Mutations in a minibinder against a Mut7-C RNAse domain-containing protein

The target was a bacterial Mut7-C RNAse domain-containing protein.

Target sequence: MVMKFICDDMLGKLARWLKIMGFDTYYEIDLPDNKLLKIALAEDRIILTRDSKIPKIRNAKNFVWIFSSDPLEQLKEVVQKLKLKIEPEKFFTRCLECNGVLEKTDKEKVKDKVWPYVYKTQENFVICPECKKVYWEGTHVGRMKKRLQEITHQIV

Starting binder sequence: QEFPDVEVDPIQGGELVAAMAQEYGMTLEESVEYYRRALRKLFARLGLNDEELIEEILADYRAFVEAQ

Co-folded model of the target and the binder:
């Protein structure tokens, strides 16, 4: 079973990192606790939270209480506590805006959706089927992938 | 001259900055400084403090733009 997450309001940076690593992670700014709990139950999501009140509301074996205020330390807490399998091939496979799985798209279909310079210099494009944002593997992505692998190696 | 404040996405990278540089007539060094500021903003949003990585990314950017 693939683990899915939902982050409380305090964990926006952690949610972004989890999505970068390829995990299905729900995050919504200003999401009320009652709606967070409903979504978590309905979608079978593990709750990641720094809010001490959420653990009290539940009989939840489906939550992780996050102690650190530093996003990279928070990521380490989640990976270690849940024994997450880190798969570098899944890095940058999800839309960072809406959590959708990015899909390969034909270059011709994005001609009017990206700057001409991007269209001229890039050959491989992916698109979020939810929000339609277009991505390509930019110049800093390789460096970011390497850094993410170093961080995840330190966790194991 | 002041340029639009564009957020750099972790996946899109410097090609967006290069496109803006061409559109707004930035010199290479102006676009490098713009990208440096954008990367600092991105890294702050991710909780990264790594100026050495930023400079490595900028070196790759220069090489990319110069090769075009």
């Amino acid at each position: 079973m693939v683990m899915k997450f939902i982050c409380d309001d305090m964990l926006g940076k952690l949610a972004r990192w989890l999505k970068i690593m390829g995990f299905d992670t729900y995050y919504e700014i200003d999401l009320p606790d009652n709606k967070l709990l409903k979504i978590a139950l309905a979608e079978d999501r593990i709750i990641l939270t720094r809010d001490s009140k959420i653990p009290k509301i539940r009989n939840a074996k489906n939550f992780v209480w996050i102690f650190s205020s530093d996003p990279l330390e928070q990521l380490k807490e989640v990976v270690q506590k849940l024994k997450l399998k880190i798969e570098p091939e899944k890095f940058f496979t999800r839309c960072l805006e809406c959590n959708g799985v990015l899909e390969k798209t034909d270059k011709e279909k994005v001609k009017d959706k990206v700057w001409p310079y991007v269209y001229k210099t890039q050959e491989n494009f992916v698109i979020c089927p939810e929000c339609k944002k277009v991505y390509w593997e930019g110049t800093h992505v390789g460096r970011m992938k390497k850094r993410l692998q170093e961080i995840t190696h330190q966790i194991v | 001259q002041e340029f639009p404040d564009v957020e750099v996405d972790p996946i899109q990278g410097g090609e967006l900055v290069a496109a803006m540089a061409q559109e707004y007539g930035m010199t290479l060094e102006e676009s490098v400084e713009y990208y440096r500021r954008a990367l600092r903003k991105l890294f702050a949003r991710l909780g990264l403090n790594d100026e050495e990585l930023i400079e490595e990314i900028l070196a790759d950017y220069r090489a990319f733009v110069e090769a075009q």

All structures and binding effects described here were predicted by a model, and experiments might show something different.

1. The binder mutation L16V left the modelled interaction about as strong as before. In the first helix, L16 had rested against target W115, whereas the shorter valine met target W136, and binder Q12 lost its contact with target Y135. Trading one tryptophan for another may have preserved enough hydrophobic contact. The starting sequence remained the working design.

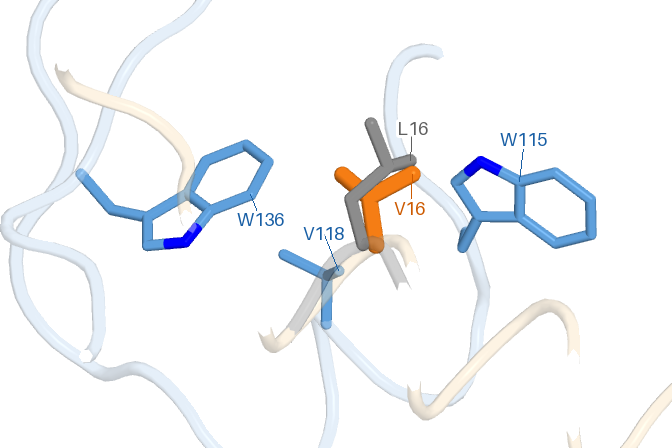
L16V beside target W115, V118 and W136, with the old side chain in gray, the new one in orange and target residues in blue. In every panel, a dashed line is a polar contact in that particular model; the description keeps to bonds found in a majority of the models.

2. With K41R, the modelled interaction became stronger, and the mutation entered the working design. Neither lysine nor arginine at this second-helix position made a lasting contact with the target. Elsewhere, binder D9 gained contact with target L96, and binder E15 stopped packing against target T139. These indirect shifts did not clearly explain the gain.

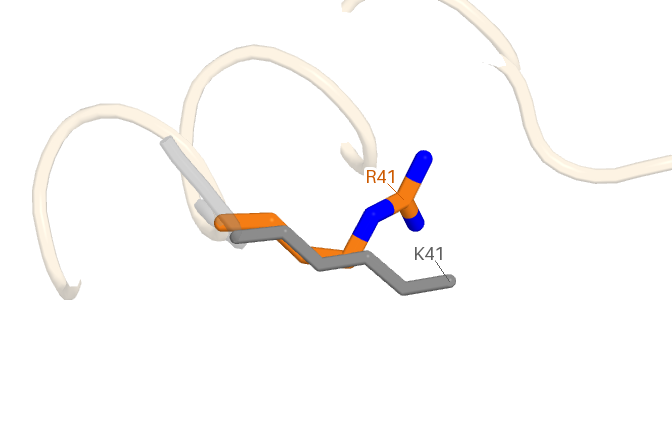
K41R, with no target residue near enough to be drawn.

3. Q22E made no appreciable difference to predicted binding and was not kept. Both glutamine and glutamate only grazed target Y117 from the first helix, so the added charge probably had little to act on. The backbone of binder Q12 switched its hydrogen bond from target W136 to H140.

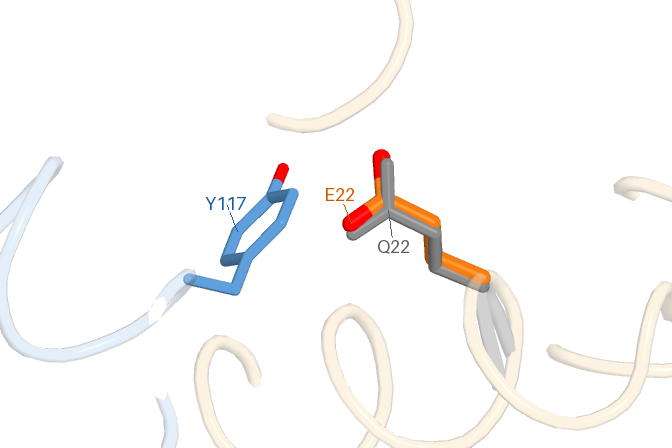
Q22E next to target Y117.

4. The F64R mutant was less likely to bind, by the model, and was set aside. In the third helix, F64 had lain against target Y117, T121 and T139. Arginine kept only the T139 contact, and binder E15 lost a hydrogen bond to target W136. A flexible, charged side chain seemed a poor substitute for an aromatic ring on this patch.

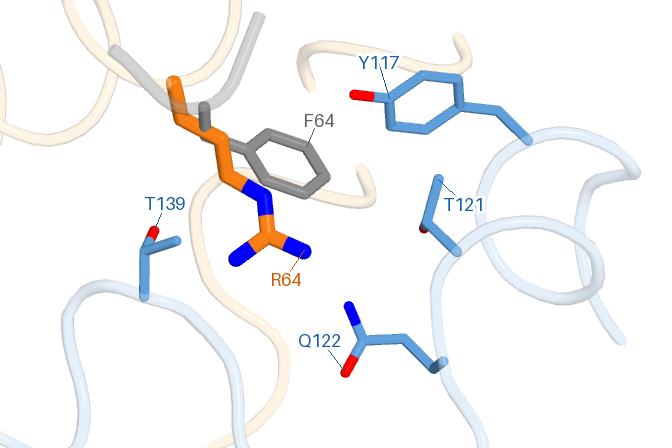
F64R with target Y117, T121, Q122 and T139.

5. D9R weakened the modelled interaction and was dropped. In the loop before the first helix, D9 had touched target L96 and formed a salt bridge with target K133. Arginine paired with target E97 instead, but brought its positive charge close to K133. Binder I11 lost its contact with target L96 and its backbone hydrogen bond to G138, and binder Q12 lost its backbone bond to target W136. The new salt bridge apparently could not offset the repulsion and the disturbed loop.

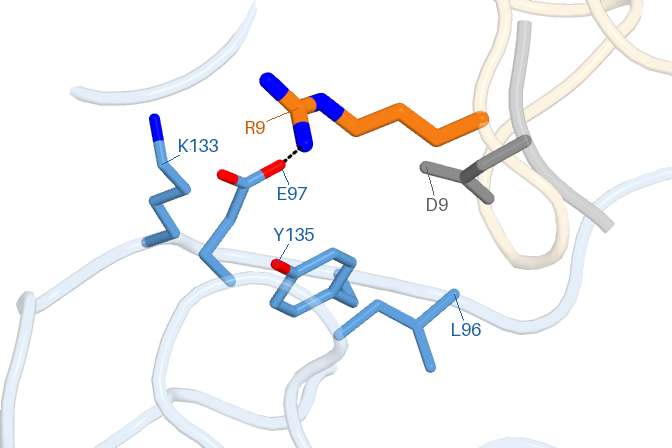
D9R among target L96, E97, K133 and Y135.

6. The model judged the L16A mutant less likely to bind, so leucine stayed. Where L16 had sat against target W115, alanine only brushed W115, V118 and W136. Binder D9 and I11 both lost target L96, although binder L46 gained target I20 and binder Q68 gained target Y117. Given that valine had been tolerated, position 16 seemed to need enough bulk to reach one of the tryptophans.

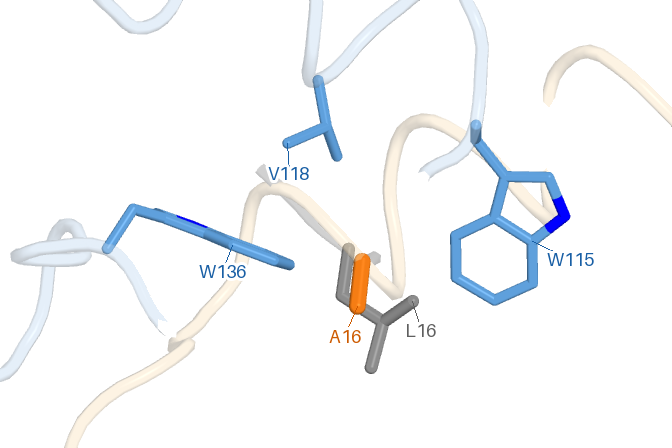
L16A facing target W115, V118 and W136.

7. Predicted binding was essentially unchanged by L53F, which was not adopted. From the third helix, L53 had contacted target R143 and R147. Phenylalanine kept both and added target M144, while binder I57 lost its contact with R143. The larger ring may have merely redistributed the packing along this target helix.

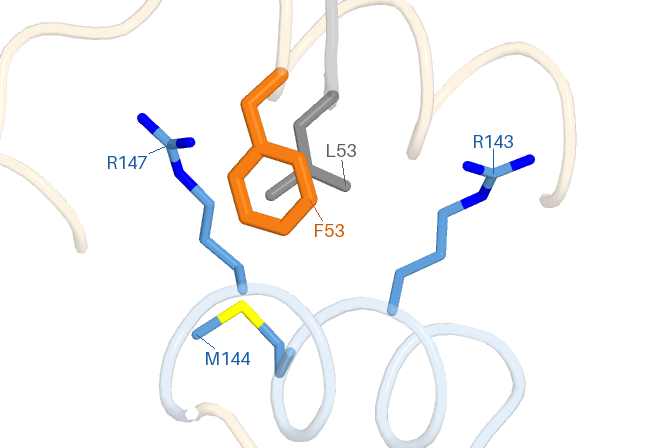
L53F alongside target R143, M144 and R147.

8. Q68I gave a weaker modelled interaction and was discarded. The binder's C-terminal glutamine had made only glancing contact with target Y117 and T121. Isoleucine settled against Y117, but binder F64 lost its contact with T121. The new hydrophobic contact may therefore have come at the expense of an existing one.

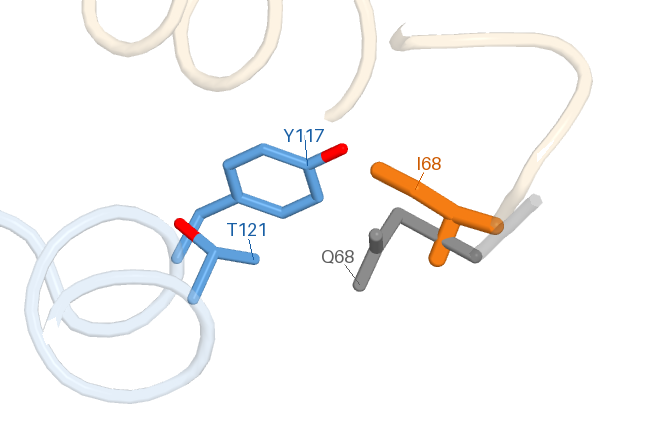
Q68I near target Y117 and T121.

9. L42M strengthened the modelled interaction and joined K41R in the working design. L42, in the second helix, had had no persistent partner on the target, whereas methionine reached target M144. Its longer, unbranched side chain plausibly extended the hydrophobic interface. Binder L46 also gained target I20. In the binder loop, I11 lost target L96, D9 came near the like-charged target E97, and the Q12 backbone bond moved from target W136 to H140.

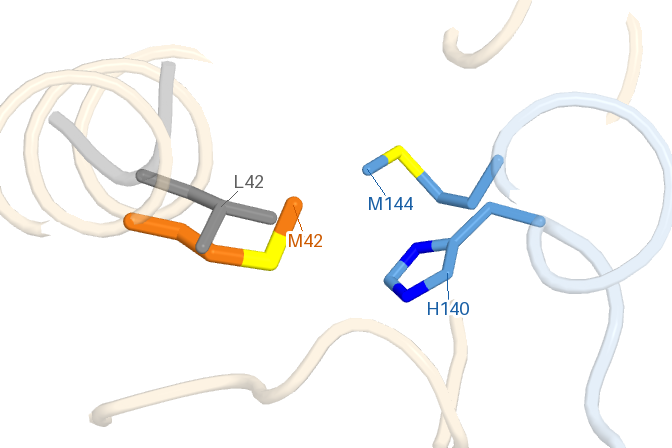
L42M with target H140 and M144.

10. By the model, the R45E mutant was about as likely to bind as the working design, which kept its arginine. In the second helix, R45 had formed a salt bridge with target E97 while lying close to the positive target R16. Glutamate gave up both and only skimmed target K13, so the lost attraction and the relieved repulsion may have cancelled. Changes in the binder loop were also mixed: for example, I11 regained target L96 while V8 lost target H140.

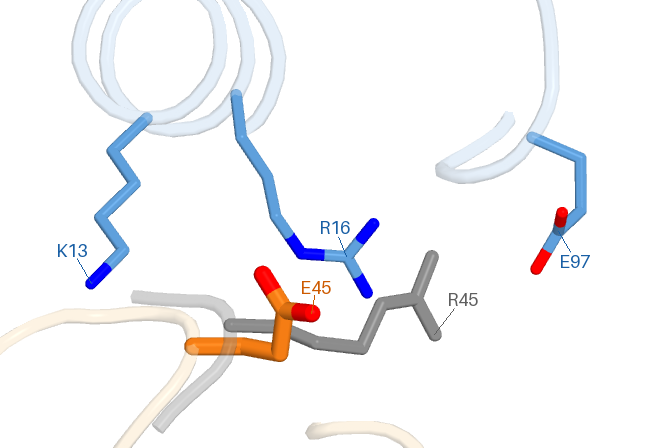
R45E among target K13, R16 and E97.

11. After P10F, the modelled interaction was weaker, and proline was retained. This loop residue had nestled against target F92, L96 and M144, with a backbone hydrogen bond to H140. Phenylalanine kept all of these and added target I20. However, binder V8 and Q12 lost their interactions with H140, and binder A44 lost its backbone bond to target K13, even as Q12 bonded to target W136 and binder M42 met H140. Proline's rigidity may have mattered more than extra hydrophobic surface.

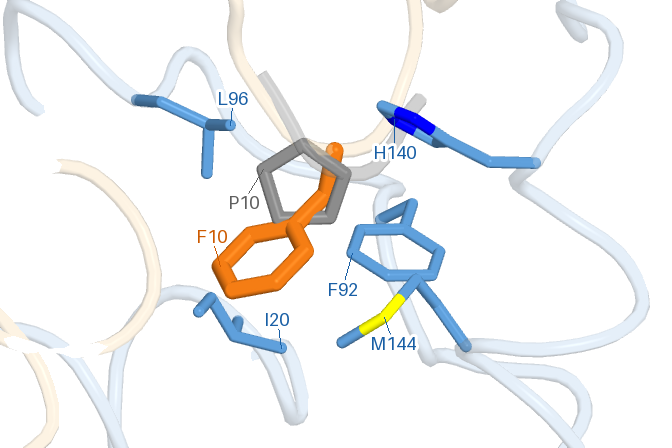
P10F with target I20, F92, L96, H140 and M144.

12. G13Y made the modelled interaction much weaker and was rejected. At the end of the binder loop, G13 had lain in light contact with target W136, G138, T139 and H140. Tyrosine leaned on W136, but binder V8 lost its contact with H140, binder D9 lost its backbone bond to that histidine, and binder P10 lost target M144. There was probably too little room for a large side chain without displacing the loop.

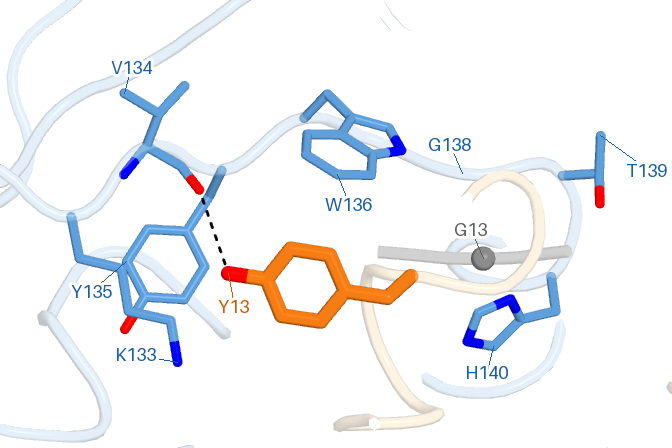
G13Y amid target K133, V134, Y135, W136, G138, T139 and H140.

13. P10Y lowered the predicted likelihood of binding and was not carried forward. Tyrosine kept proline's contacts with target F92 and M144, but lost L96 and the backbone hydrogen bond to H140. As with phenylalanine, binder V8 lost H140 and the Q12 backbone bond moved from H140 to target W136. Both aromatic mutants thus suggested that the compact proline helped seat the loop around H140.

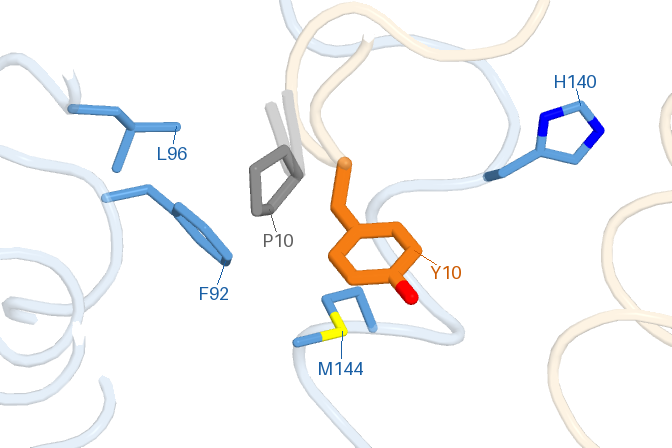
P10Y beside target F92, L96, H140 and M144.

14. The F64Y mutant was more likely to bind, by the model, and became the working design. Tyrosine preserved the ring's contacts with target Y117 and T139, gave up T121, and added a hydrogen bond to Y117. Unlike arginine, it offered a polar group while keeping the aromatic ring, which probably accounted for the gain. Among accompanying shifts in the binder loop, I11 regained target L96, and D9 moved away from target E97 and Y135.

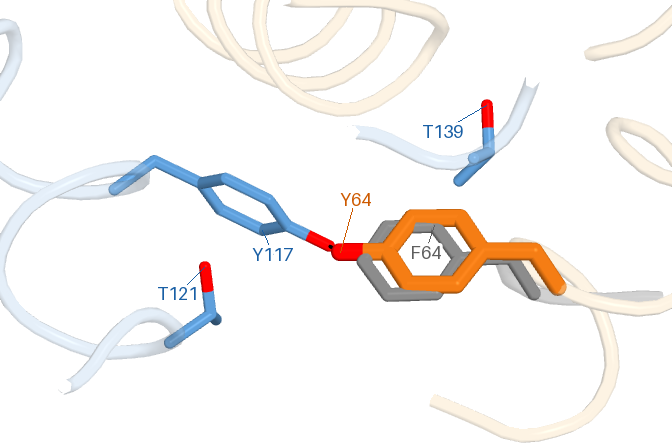
F64Y with target Y117, T121 and T139.

15. L46W greatly weakened the modelled interaction and was abandoned. From the second helix, L46 had contacted target R16 and W17, with a backbone hydrogen bond to W17. Tryptophan retained these and also reached target I20 and M144. Elsewhere some packing was gained, but hydrogen bonds were lost from binder D9, G14 and E15 to target H140, T139 and Q122, respectively. The bulky ring may have shifted the binder enough to break these distant bonds.

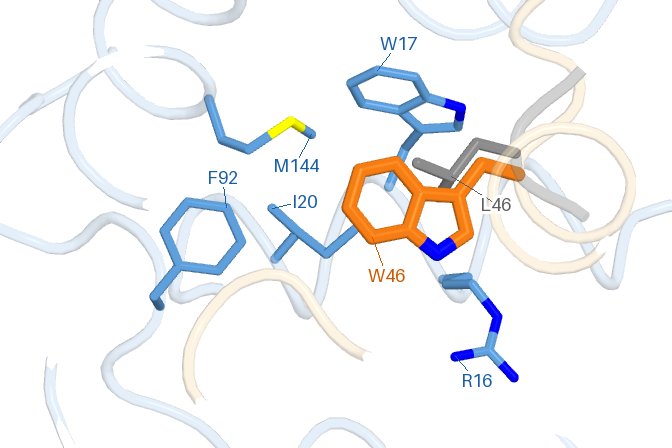
L46W among target R16, W17, I20, F92 and M144.

16. I11L produced a stronger modelled interaction and was added to the working design. In the binder loop, I11 had touched target F92, L96 and Y135 and made a backbone-to-backbone hydrogen bond with G138. Leucine kept F92 and Y135, exchanged L96 for target V141, and bonded to the backbone of target W136 instead. Binder D9 regained target Y135, though it again approached E97, and the Q12 backbone bond moved to target H140. Because the two side chains are the same size, the benefit probably came from their different branching.

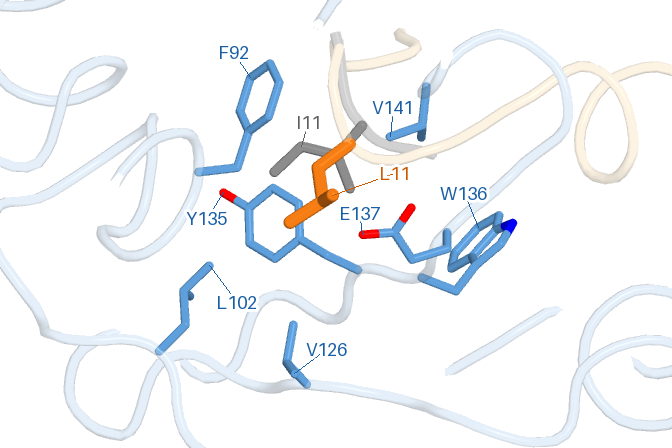
I11L with target F92, L102, V126, Y135, W136, E137 and V141.

17. With G13R, the model found the binder far less likely to bind, and glycine stayed. G13 had lightly touched target W136, G138, T139 and H140, but the mutant could not be placed reliably on the target, so its contacts were unknown. Together with G13Y, the result suggested that this position could not accommodate a large side chain, whether aromatic or charged.

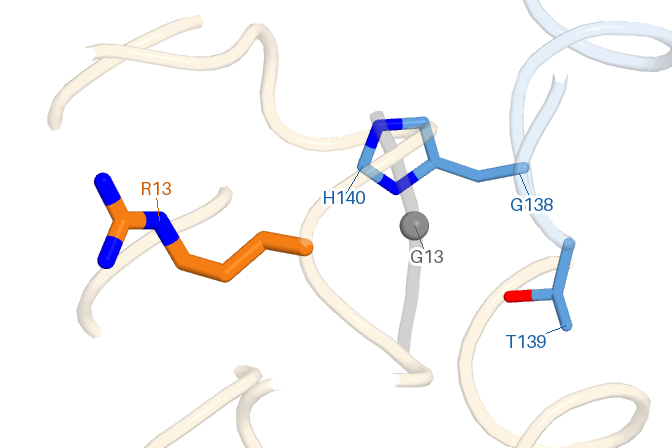
G13R laid onto the earlier design's pose, with target G138, T139 and H140.

18. The modelled interaction became weaker with L39M, which was not kept. In the second helix, L39 had made only marginal contact with target H140, and methionine had no consistent target partner. So small a change in contacts did not explain the result, although leucine may have supported the binder's own fold.

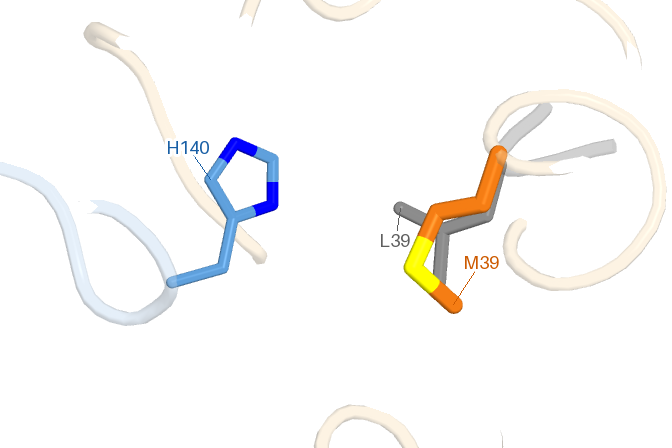
L39M near target H140.

The best design overall carried I11L+K41R+L42M+F64Y. Its modelled interaction was much stronger than that of the starting design, and its interface was predicted with confidence.

Final binder sequence: QEFPDVEVDPLQGGELVAAMAQEYGMTLEESVEYYRRALRRMFARLGLNDEELIEEILADYRAYVEAQ

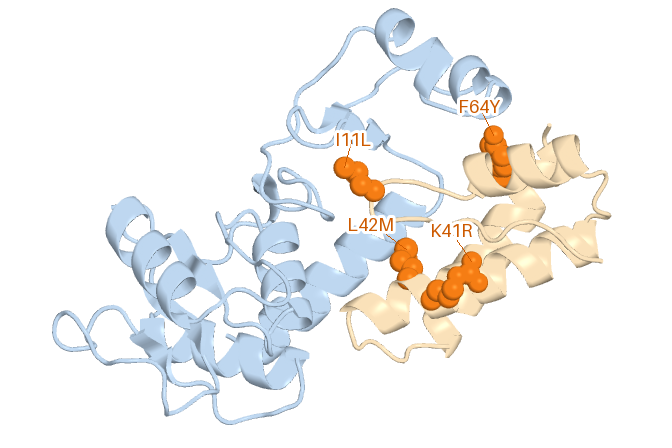
The whole final complex, with the target in pale blue, the binder in pale orange and the side chains that differ from the start as orange spheres.

Against this target, the predictions favored a closely fitted binder loop at positions 8 to 13, lying against target F92, L96 and the stretch from K133 to V141. The preferred residues were aspartate at 9 to pair with target K133, proline at 10, leucine at 11 against target F92, Y135 and V141, and glycine at 13. Binder Q12, G14 and E15, which were never mutated, added hydrogen bonds along the same stretch.

In the binder's helices, the predictions favored a hydrophobic residue larger than alanine at 16 for target W115 or W136, methionine at 42 for target M144, leucine at 46 for target R16, W17 and I20, and tyrosine at 64 to both contact and hydrogen-bond with target Y117. Leucine at 39 and arginine at 41 were preferred for reasons the contacts did not reveal. Binder E56 and D60 formed salt bridges with target R143, as binder D50 did with target R147, but their importance was untested. Binder positions 22, 45 and 53 tolerated the substitutions tried.

The predictions argued against large side chains at binder position 13 and tryptophan at 46 most strongly, and also against aromatic rings at 10, arginine at 9 or 64, and isoleucine at 68. Added bulk generally failed to improve predicted binding when it came with a net loss of hydrogen bonds in and around the binder loop.